The target is oxalate decarboxylase OxdC, and the sequence used here may cover just one domain of it. The site is a patch of strands and neighboring loops, and the binder is an antibody Fv with two chains, VH and VL.

Target: MSQKDEFHNLEDGVGGLLRELAPGLTTRIFAGEQAMLSVVTIAPHASGTLHHHPEEQWGVLLEGTAIRVQGDEEIPVKKGDFWRTPGNVPHTMRAGPEGARVLDIFSPPRPEYRKPGKGFGA

Starting binder: VH: QITLKESGPTLVKPTQTLTLTCSFSGFSLSTPGVLLGWIRQPPGKALEWLALIFGDDFKTHTTSLKTRLTISKDTSKNQVVLTMTNMDPVDTATYYCARQYKGEDMKSYYVDIWGQGTTVTVSS VL: ELVLTQPPSVSAAPGQKVTISCSGSSSILEYHFISWYQQLPGTAPKLLIYDNNNRASGIPDRFSGSKSGTSATLGITGLQTGDEADYYCGTEQLSTAFTVFGGGTELTVL

Co-folded model of the target and the binder:
């Protein structure tokens, strides 16, 4: 197996496991042994379902603007902002007028994201 | 043909536990973008959310009352139940079962369907 | 901190136009959508407007909504005596999914 299979691009739409998280939210998921990356595209004004999971999550806003929601906080975020979501903290996000693209990182990898499916798991 | 109907006691004594049941028909809680829960309105005052339940059984509660509120669902009976402990005369209000919907555009929740409400009086 | 402020009352004559304002104190409300509700005396509220300017099913086009920044407006033209009601604006608080309501505006038709 070529080491080139370990190299990816956030912009080209190639690879990963496709999953619809919610209407207007889709992702491409790249699972490793100790971490999992999820490249989320959010349509203009779309928002995810408020949810939680035990896995620790990091997020980075790659494009657009959004409101990041976790716990009791609603925080406007812009390109380059990044955040940590502790395990089991309820969270969601709403994209601004031009949509958003977010890189999510889970550790450990989420089991439900290793298989085809829909939604945020469970 | 969507309906929501509240049932439960109309008079409770202080310190008692209130249990209200919302019977719904014409939709499923598994429908994307649909949430069901409870709003109250004290006499002559504004509307106040109490609790919501999601299709996947995730729940949110108003912060000020979260220790007094429990919300649950019985999908076999198409019912959502609110329990509120330690009732006080200030809790006298009309209690509405209410549905939030995000619409086909999936932009933002709004309350699209209301029950008729049930008035609960808390007095000795 | 989502707080929606409405005037406590407005009045106008039959056939006239009235507007009801709804303003927020937080700049985060620029990302939010406003809904409007009518509560006739002795009845449950009902949805009039969602997503700032979309009329709910069955609502006549003399009801309209708009939003600019953190302020929204409900407009009612061709005012009728049956429009006497309390009117509430609302917006989703994302951390709970609740609709946070304004304090309400009592409309009187003179």
């Amino acid at each position: 197996m070529s080491q080139k299979d370990e190299f990816h691009n956030l912009e080209d739409g190639v690879g990963g496991l496709l999953r619809e998280l919610a209407p207007g939210l889709t992702t491409r998921i790249f699972a490793g042994e100790q971490a999992m990356l999820s490249v989320v595209t959010i349509a203009p004004h779309a928002s995810g379902t408020l949810h939680h999971h035990p896995e620790e999550q990091w997020g980075v806003l790659l494009e657009g603007t959004a409101i990041r929601v976790q716990g009791d906080e609603e925080i406007p975020v812009k390109k380059g902002d990044f955040w940590r979501t502790p395990g089991n903290v309820p969270h969601t996000m709403r994209a601004g007028p031009e949509g958003a693209r977010v890189l999510d990182i889970f550790s450990p990898p989420r089991p439900e994201y290793r298989k085809p499916g829909k939604g945020f798991g469970a | 043909q969507i309906t929501l109907k509240e049932s439960g006691p109309t008079l409770v004594k202080p310190t008692q536990t209130l249990t209200l049941t919302c019977s719904f028909s014409g939709f499923s809680l598994s429908t994307p973008g649909v949430l069901l829960g409870w709003i109250r309105q004290p006499p002559g005052k504004a509307l106040e959310w109490l609790a919501l339940i999601f299709g996947d059984d995730f729940k949110t509660h108003t912060t000020s009352l979260k220790t007094r509120l429990t919300i649950s669902k019985d999908t076999s009976k198409n019912q959502v139940v609110l329990t509120m402990t330690n009732m006080d005369p200030v809790d006298t209000a009309t209690y509405y079962c209410a549905r939030q919907y995000k619409g086909e555009d999936m932009k933002s929740y709004y309350v699209d369907i209301w029950g008729q409400g049930t008035t609960v009086t808390v007095s000795s | 901190e989502l707080v929606l402020t409405q005037p406590p009352s407005v009045s106008a004559a039959p056939g006239q136009k009235v507007t009801i304002s709804c303003s927020g104190s937080s700049s985060i409300l620029e990302y939010h959508f406003i809904s409007w509700y009518q509560q006739l005396p002795g009845t449950a509220p009902k949805l009039l407007i969602y997503d700032n300017n979309n009329r709910a099913s069955g609502i006549p086009d003399r009801f309209s909504g708009s939003k600019s920044g953190t302020s929204a407006t409900l407009g009612i033209t061709g005012l009728q005596t049956g429009d006497e009601a309390d009117y509430y604006c609302g917006t989703e608080q994302l951390s709970t999914a609740f609709t946070v309501f304004g304090g309400g505006t009592e409309l009187t038709v003179l």

Numbering runs sequentially along each chain, without an antibody scheme. The target's strands present I67, V69, E74 and R94, and its loops present P23, H45, S47 and L50. All structures here are computed, so read every effect on binding as a prediction rather than a measurement. Each step mutates the parent sequence, meaning the best design so far.

Is a variant with M to Q at VH position 106, I to Y at VL position 28 and Y to I at VL position 31 a poorer binder than the start? Yes, it is predicted to be poorer. VH Q106 gives up the methionine's contact with target P23, and VL I31 keeps target I67 but no longer reaches G96. VL Y28 gains a hydrogen bond to target E74 while VL H32 loses one. Lost packing may be the cost, and the start remains the parent sequence.

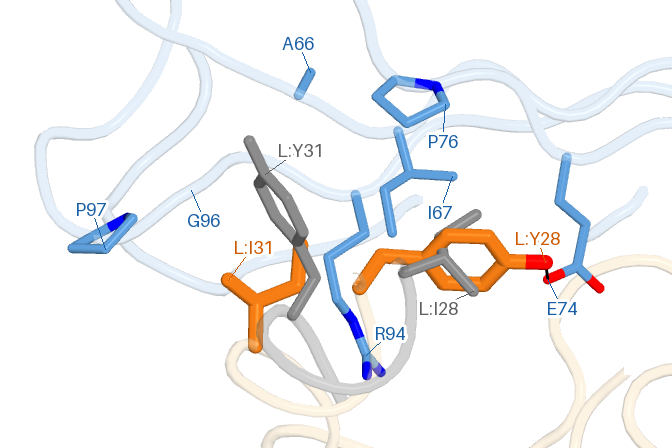
Y to I at VL position 31 and I to Y at VL position 28 near target I67, E74 and G96, with old side chains gray, new ones orange and target residues blue. Each close-up shows one of several predicted models, with close polar atoms joined by dashes; the text counts only contacts that most of the models share.

Is binding lower or higher after F to Y at VH position 54 and T to L at VH position 60? Lower, in the prediction. VH L60 now rests against target L50, but VH Y54 only grazes target T49 and L50, where the phenylalanine sits snugly. The added hydroxyl may suit this spot poorly, though the two mutations cannot be separated.

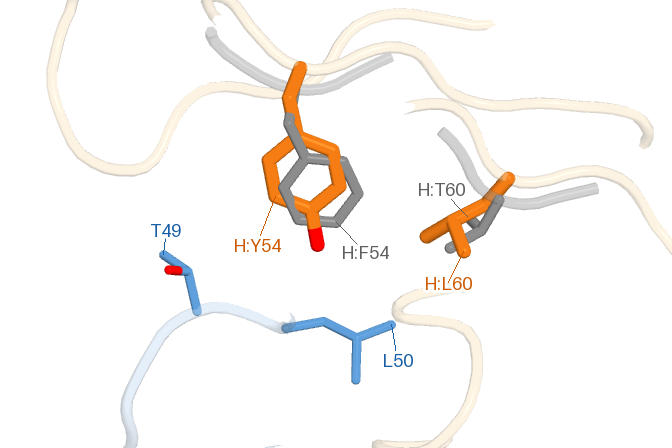
F to Y at VH position 54 and T to L at VH position 60, beside target T49 and L50.

Is the combination of F to L at VH position 58, Y to D at VL position 31 and L to E at VL position 94 an upgrade or a downgrade? A large predicted downgrade, with no reliable model of the complex. In the parent sequence, both VL residues lean on target I67, and VL L94 also meets target V69, E74 and R94. Putting carboxylates against greasy side chains, near another acid, is probably costly.

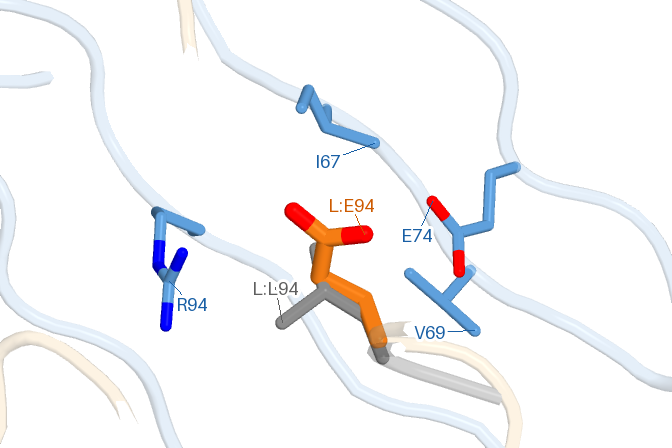
L to E at VL position 94, overlaid on the parent's pose with target I67, V69, E74 and R94.

Do M to I at VH position 106 and Y to F at VL position 31 bring stronger binding? No, modeled binding weakens. Both new residues touch more of the target, with VL F31 adding target A66 and A95. Elsewhere, VH F54 loses target L50, VL L94 loses target I67, and VH K107 loses its backbone hydrogen bond to target R94. Those losses may outweigh the local gains.

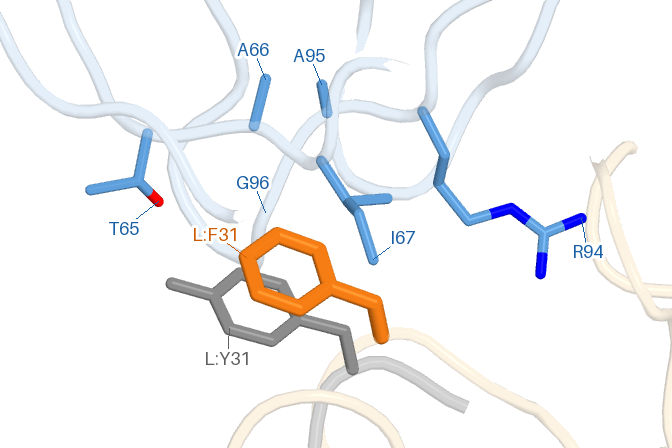
Y to F at VL position 31, with target A66, I67, A95 and G96.

Do D to S at VH position 56 and Y to W at VL position 31 make a poorer binder? No, a better one is predicted, and it becomes the parent sequence. The broad indole of VL W31 keeps target I67 and G96 and extends to T65 and A66. Meanwhile, VH M106 gains a backbone hydrogen bond with target S47, and VH K107 meets target H45. VH position 56 has no lasting contact before or after, so the tryptophan is the likelier cause, although it is not tested alone.

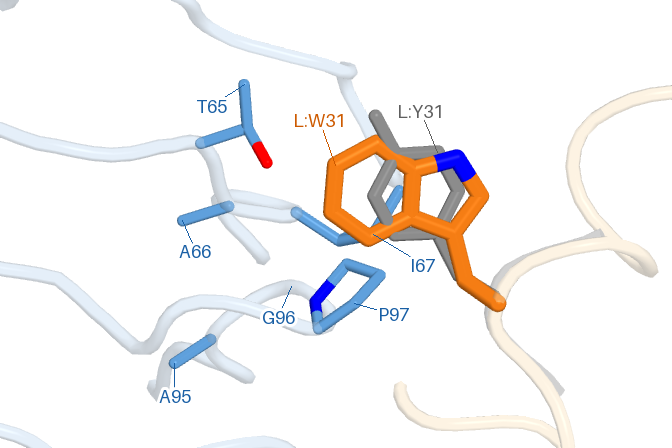
Y to W at VL position 31, with target T65, A66, I67 and G96.

Is binding lower or higher after F to L at VH position 58 and L to F at VL position 94? Predicted binding is higher, and both mutations carry forward. VH L58 still lies against target L50, H52 and P90, and VL F94 against target I67, V69, E74 and R94. VL S95 gains a hydrogen bond to target E74, while VH S108 loses one to target R94. The contacts do not clearly explain the gain.

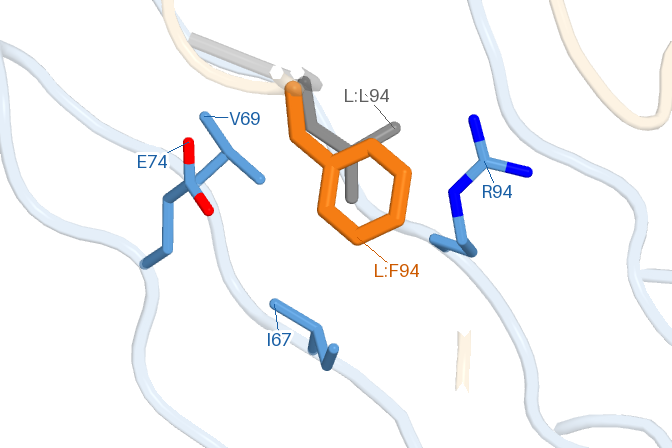
L to F at VL position 94, among target I67, V69, E74 and R94.

Is a variant with K to D at VH position 107, W to Q at VL position 31 and F to K at VL position 94 an upgrade or a downgrade? A steep downgrade is computed, and the binder cannot be placed with confidence. Two aromatic rings that cover target I67 give way to polar or charged groups, which plausibly undoes the hydrophobic packing. The new acid, replacing a lysine beside target H45, may also contribute.

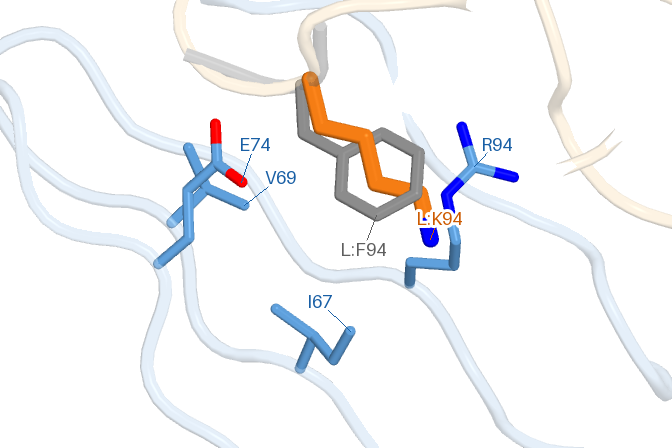
F to K at VL position 94, overlaid on the parent's pose with target I67, V69, E74 and R94.

Do E to W at VH position 104, M to Y at VH position 106 and F to W at VL position 94 strengthen binding? No, it is expected to weaken. VH W104 only brushes target P23, as the glutamate does, and VH Y106 adds target A22. VL W94 has the same partners as the phenylalanine. The extra bulk buys little, but the contacts show no clear reason for the decline.

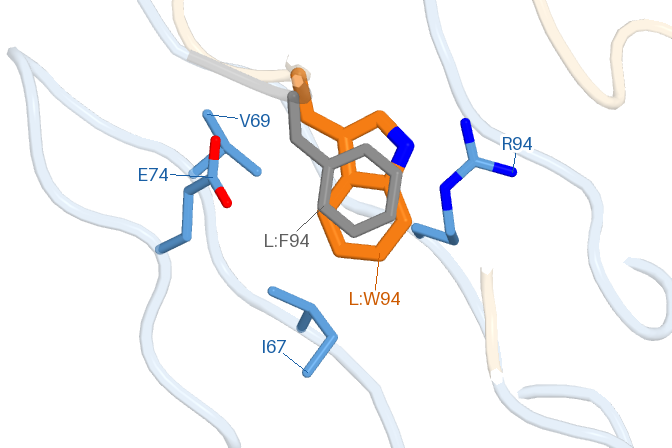
F to W at VL position 94, among target I67, V69, E74 and R94.

Is the binder poorer with L to D at VH position 58 and K to T at VH position 102? Yes, far poorer by prediction, with no trustworthy bound structure. Aspartate would bring a charge to where VH L58 nestles against target L50, H52 and P90. Threonine may also be too short to keep the hydrogen bond from VH K102 to target S47.

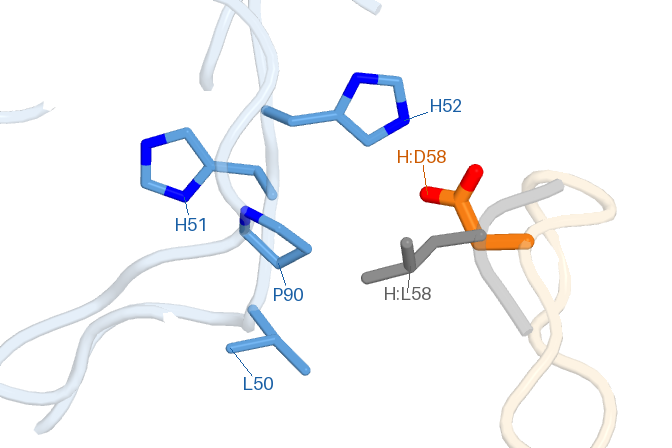
L to D at VH position 58, with target L50, H52 and P90.

Is binding lower or higher after L to Y at VH position 58 and K to E at VH position 107? Much lower, according to the model. Both positions keep their partners, but VH K102 lets go of target S47, and VH M106 of target P23. The charge reversal or the larger polar ring may unsettle the VH loop that carries those contacts.

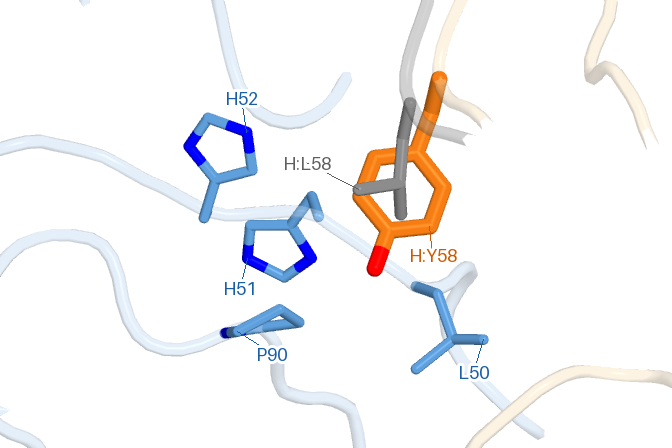
L to Y at VH position 58, with target L50, H52 and P90.

Do K to Y at VH position 107, Y to S at VH position 110 and F to L at VL position 94 amount to an upgrade or a downgrade? A predicted upgrade, and the new parent sequence. VH Y107 keeps the contact with target H45 and the backbone hydrogen bond to target R94. A neutral ring may suit that histidine and arginine better than lysine does. VH K102 also moves away from the like charge of target R94 and bonds to the backbone of target S47. VH position 110 stays off the interface, and the restored VL L94 gives up target I67. No single mutation can take the credit.

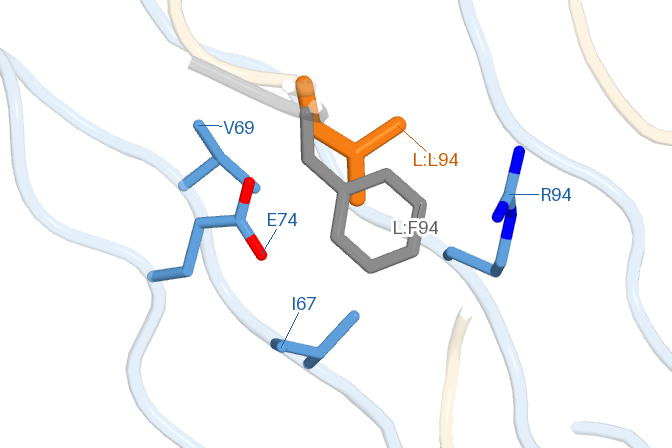
F to L at VL position 94, with target I67, V69, E74 and R94.

Do E to V at VH position 104 and S to Y at VH position 108 bring stronger binding? No, computed binding weakens sharply. VH V104 still touches target P23, and VH Y108 presses on target R94, which the serine only skims. VL W31 loses target P76. These shifts hardly explain so large a drop, though the ring may crowd the arginine.

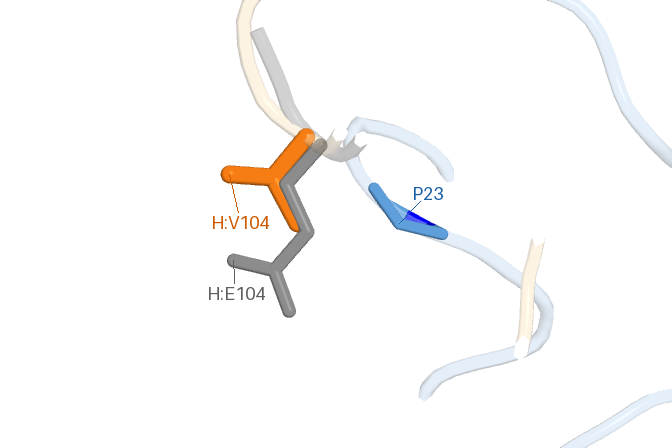
E to V at VH position 104, beside target P23.

Is a variant with Y to R at VH position 109, F to P at VL position 33 and L to D at VL position 94 a poorer binder? Yes, it is predicted to be much poorer, and no dependable complex emerges. Proline removes a ring that lies on target H45 and R94, and it may bend the loop. Aspartate replaces a leucine next to target V69 and E74, where negative charge is probably unwelcome.

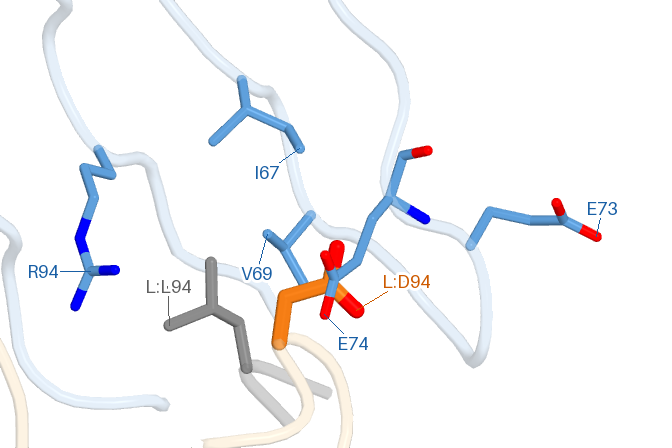
L to D at VL position 94, overlaid on the parent's pose with target I67, V69, E74 and R94.

Is binding lower or higher after S to W at VH position 108 and L to F at VL position 94? Far lower, in the prediction. VH W108 makes only glancing contact with target H45 and R94. VL F94 regains target I67, but VL I28 loses target E74 and VL W31 loses target P76. Since VL F94 appears in an earlier improvement, suspicion falls on bulk at VH position 108.

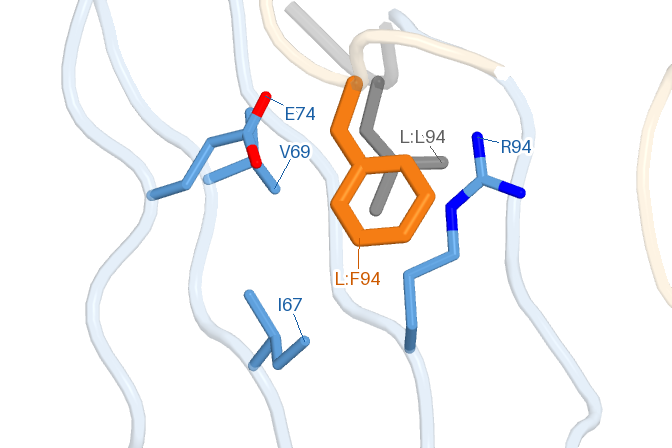
L to F at VL position 94, beside target I67, V69, E74 and R94.

The best design comes from the eleventh step and is predicted to bind far better than the start, with a confidently modeled interface. In VH it carries D to S at position 56, F to L at position 58, K to Y at position 107 and Y to S at position 110. In VL it carries Y to W at position 31.

Final binder: VH: QITLKESGPTLVKPTQTLTLTCSFSGFSLSTPGVLLGWIRQPPGKALEWLALIFGSDLKTHTTSLKTRLTISKDTSKNQVVLTMTNMDPVDTATYYCARQYKGEDMYSYSVDIWGQGTTVTVSS VL: ELVLTQPPSVSAAPGQKVTISCSGSSSILEWHFISWYQQLPGTAPKLLIYDNNNRASGIPDRFSGSKSGTSATLGITGLQTGDEADYYCGTEQLSTAFTVFGGGTELTVL

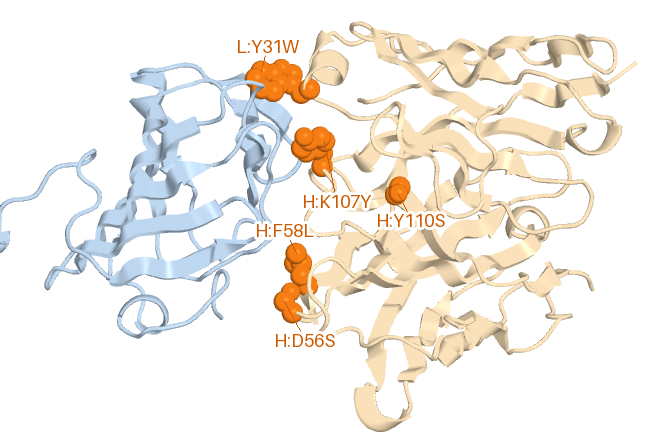
The final complex, with the target pale blue, the binder pale orange and side chains that differ from the start as orange spheres.

So what does this target want? On its strands, the predictions favor hydrophobic cover: tryptophan at VL position 31 over target T65, A66 and I67, and leucine or phenylalanine at VL position 94 against target V69. Polar contacts frame that patch, with VL E92 forming a salt bridge to target R94 and VL H32 a hydrogen bond to target E74. On the target's loops, they favor VH F54 and L58 against target L50, VH K102 bonded to target S47, and VH Y107 against target H45.

The predictions argue against charge at VL position 94, small or strongly polar residues at VL position 31, acids at VH positions 58 and 107, and large rings at VH position 108. Each of these preferences is inferred from mutations made in combination.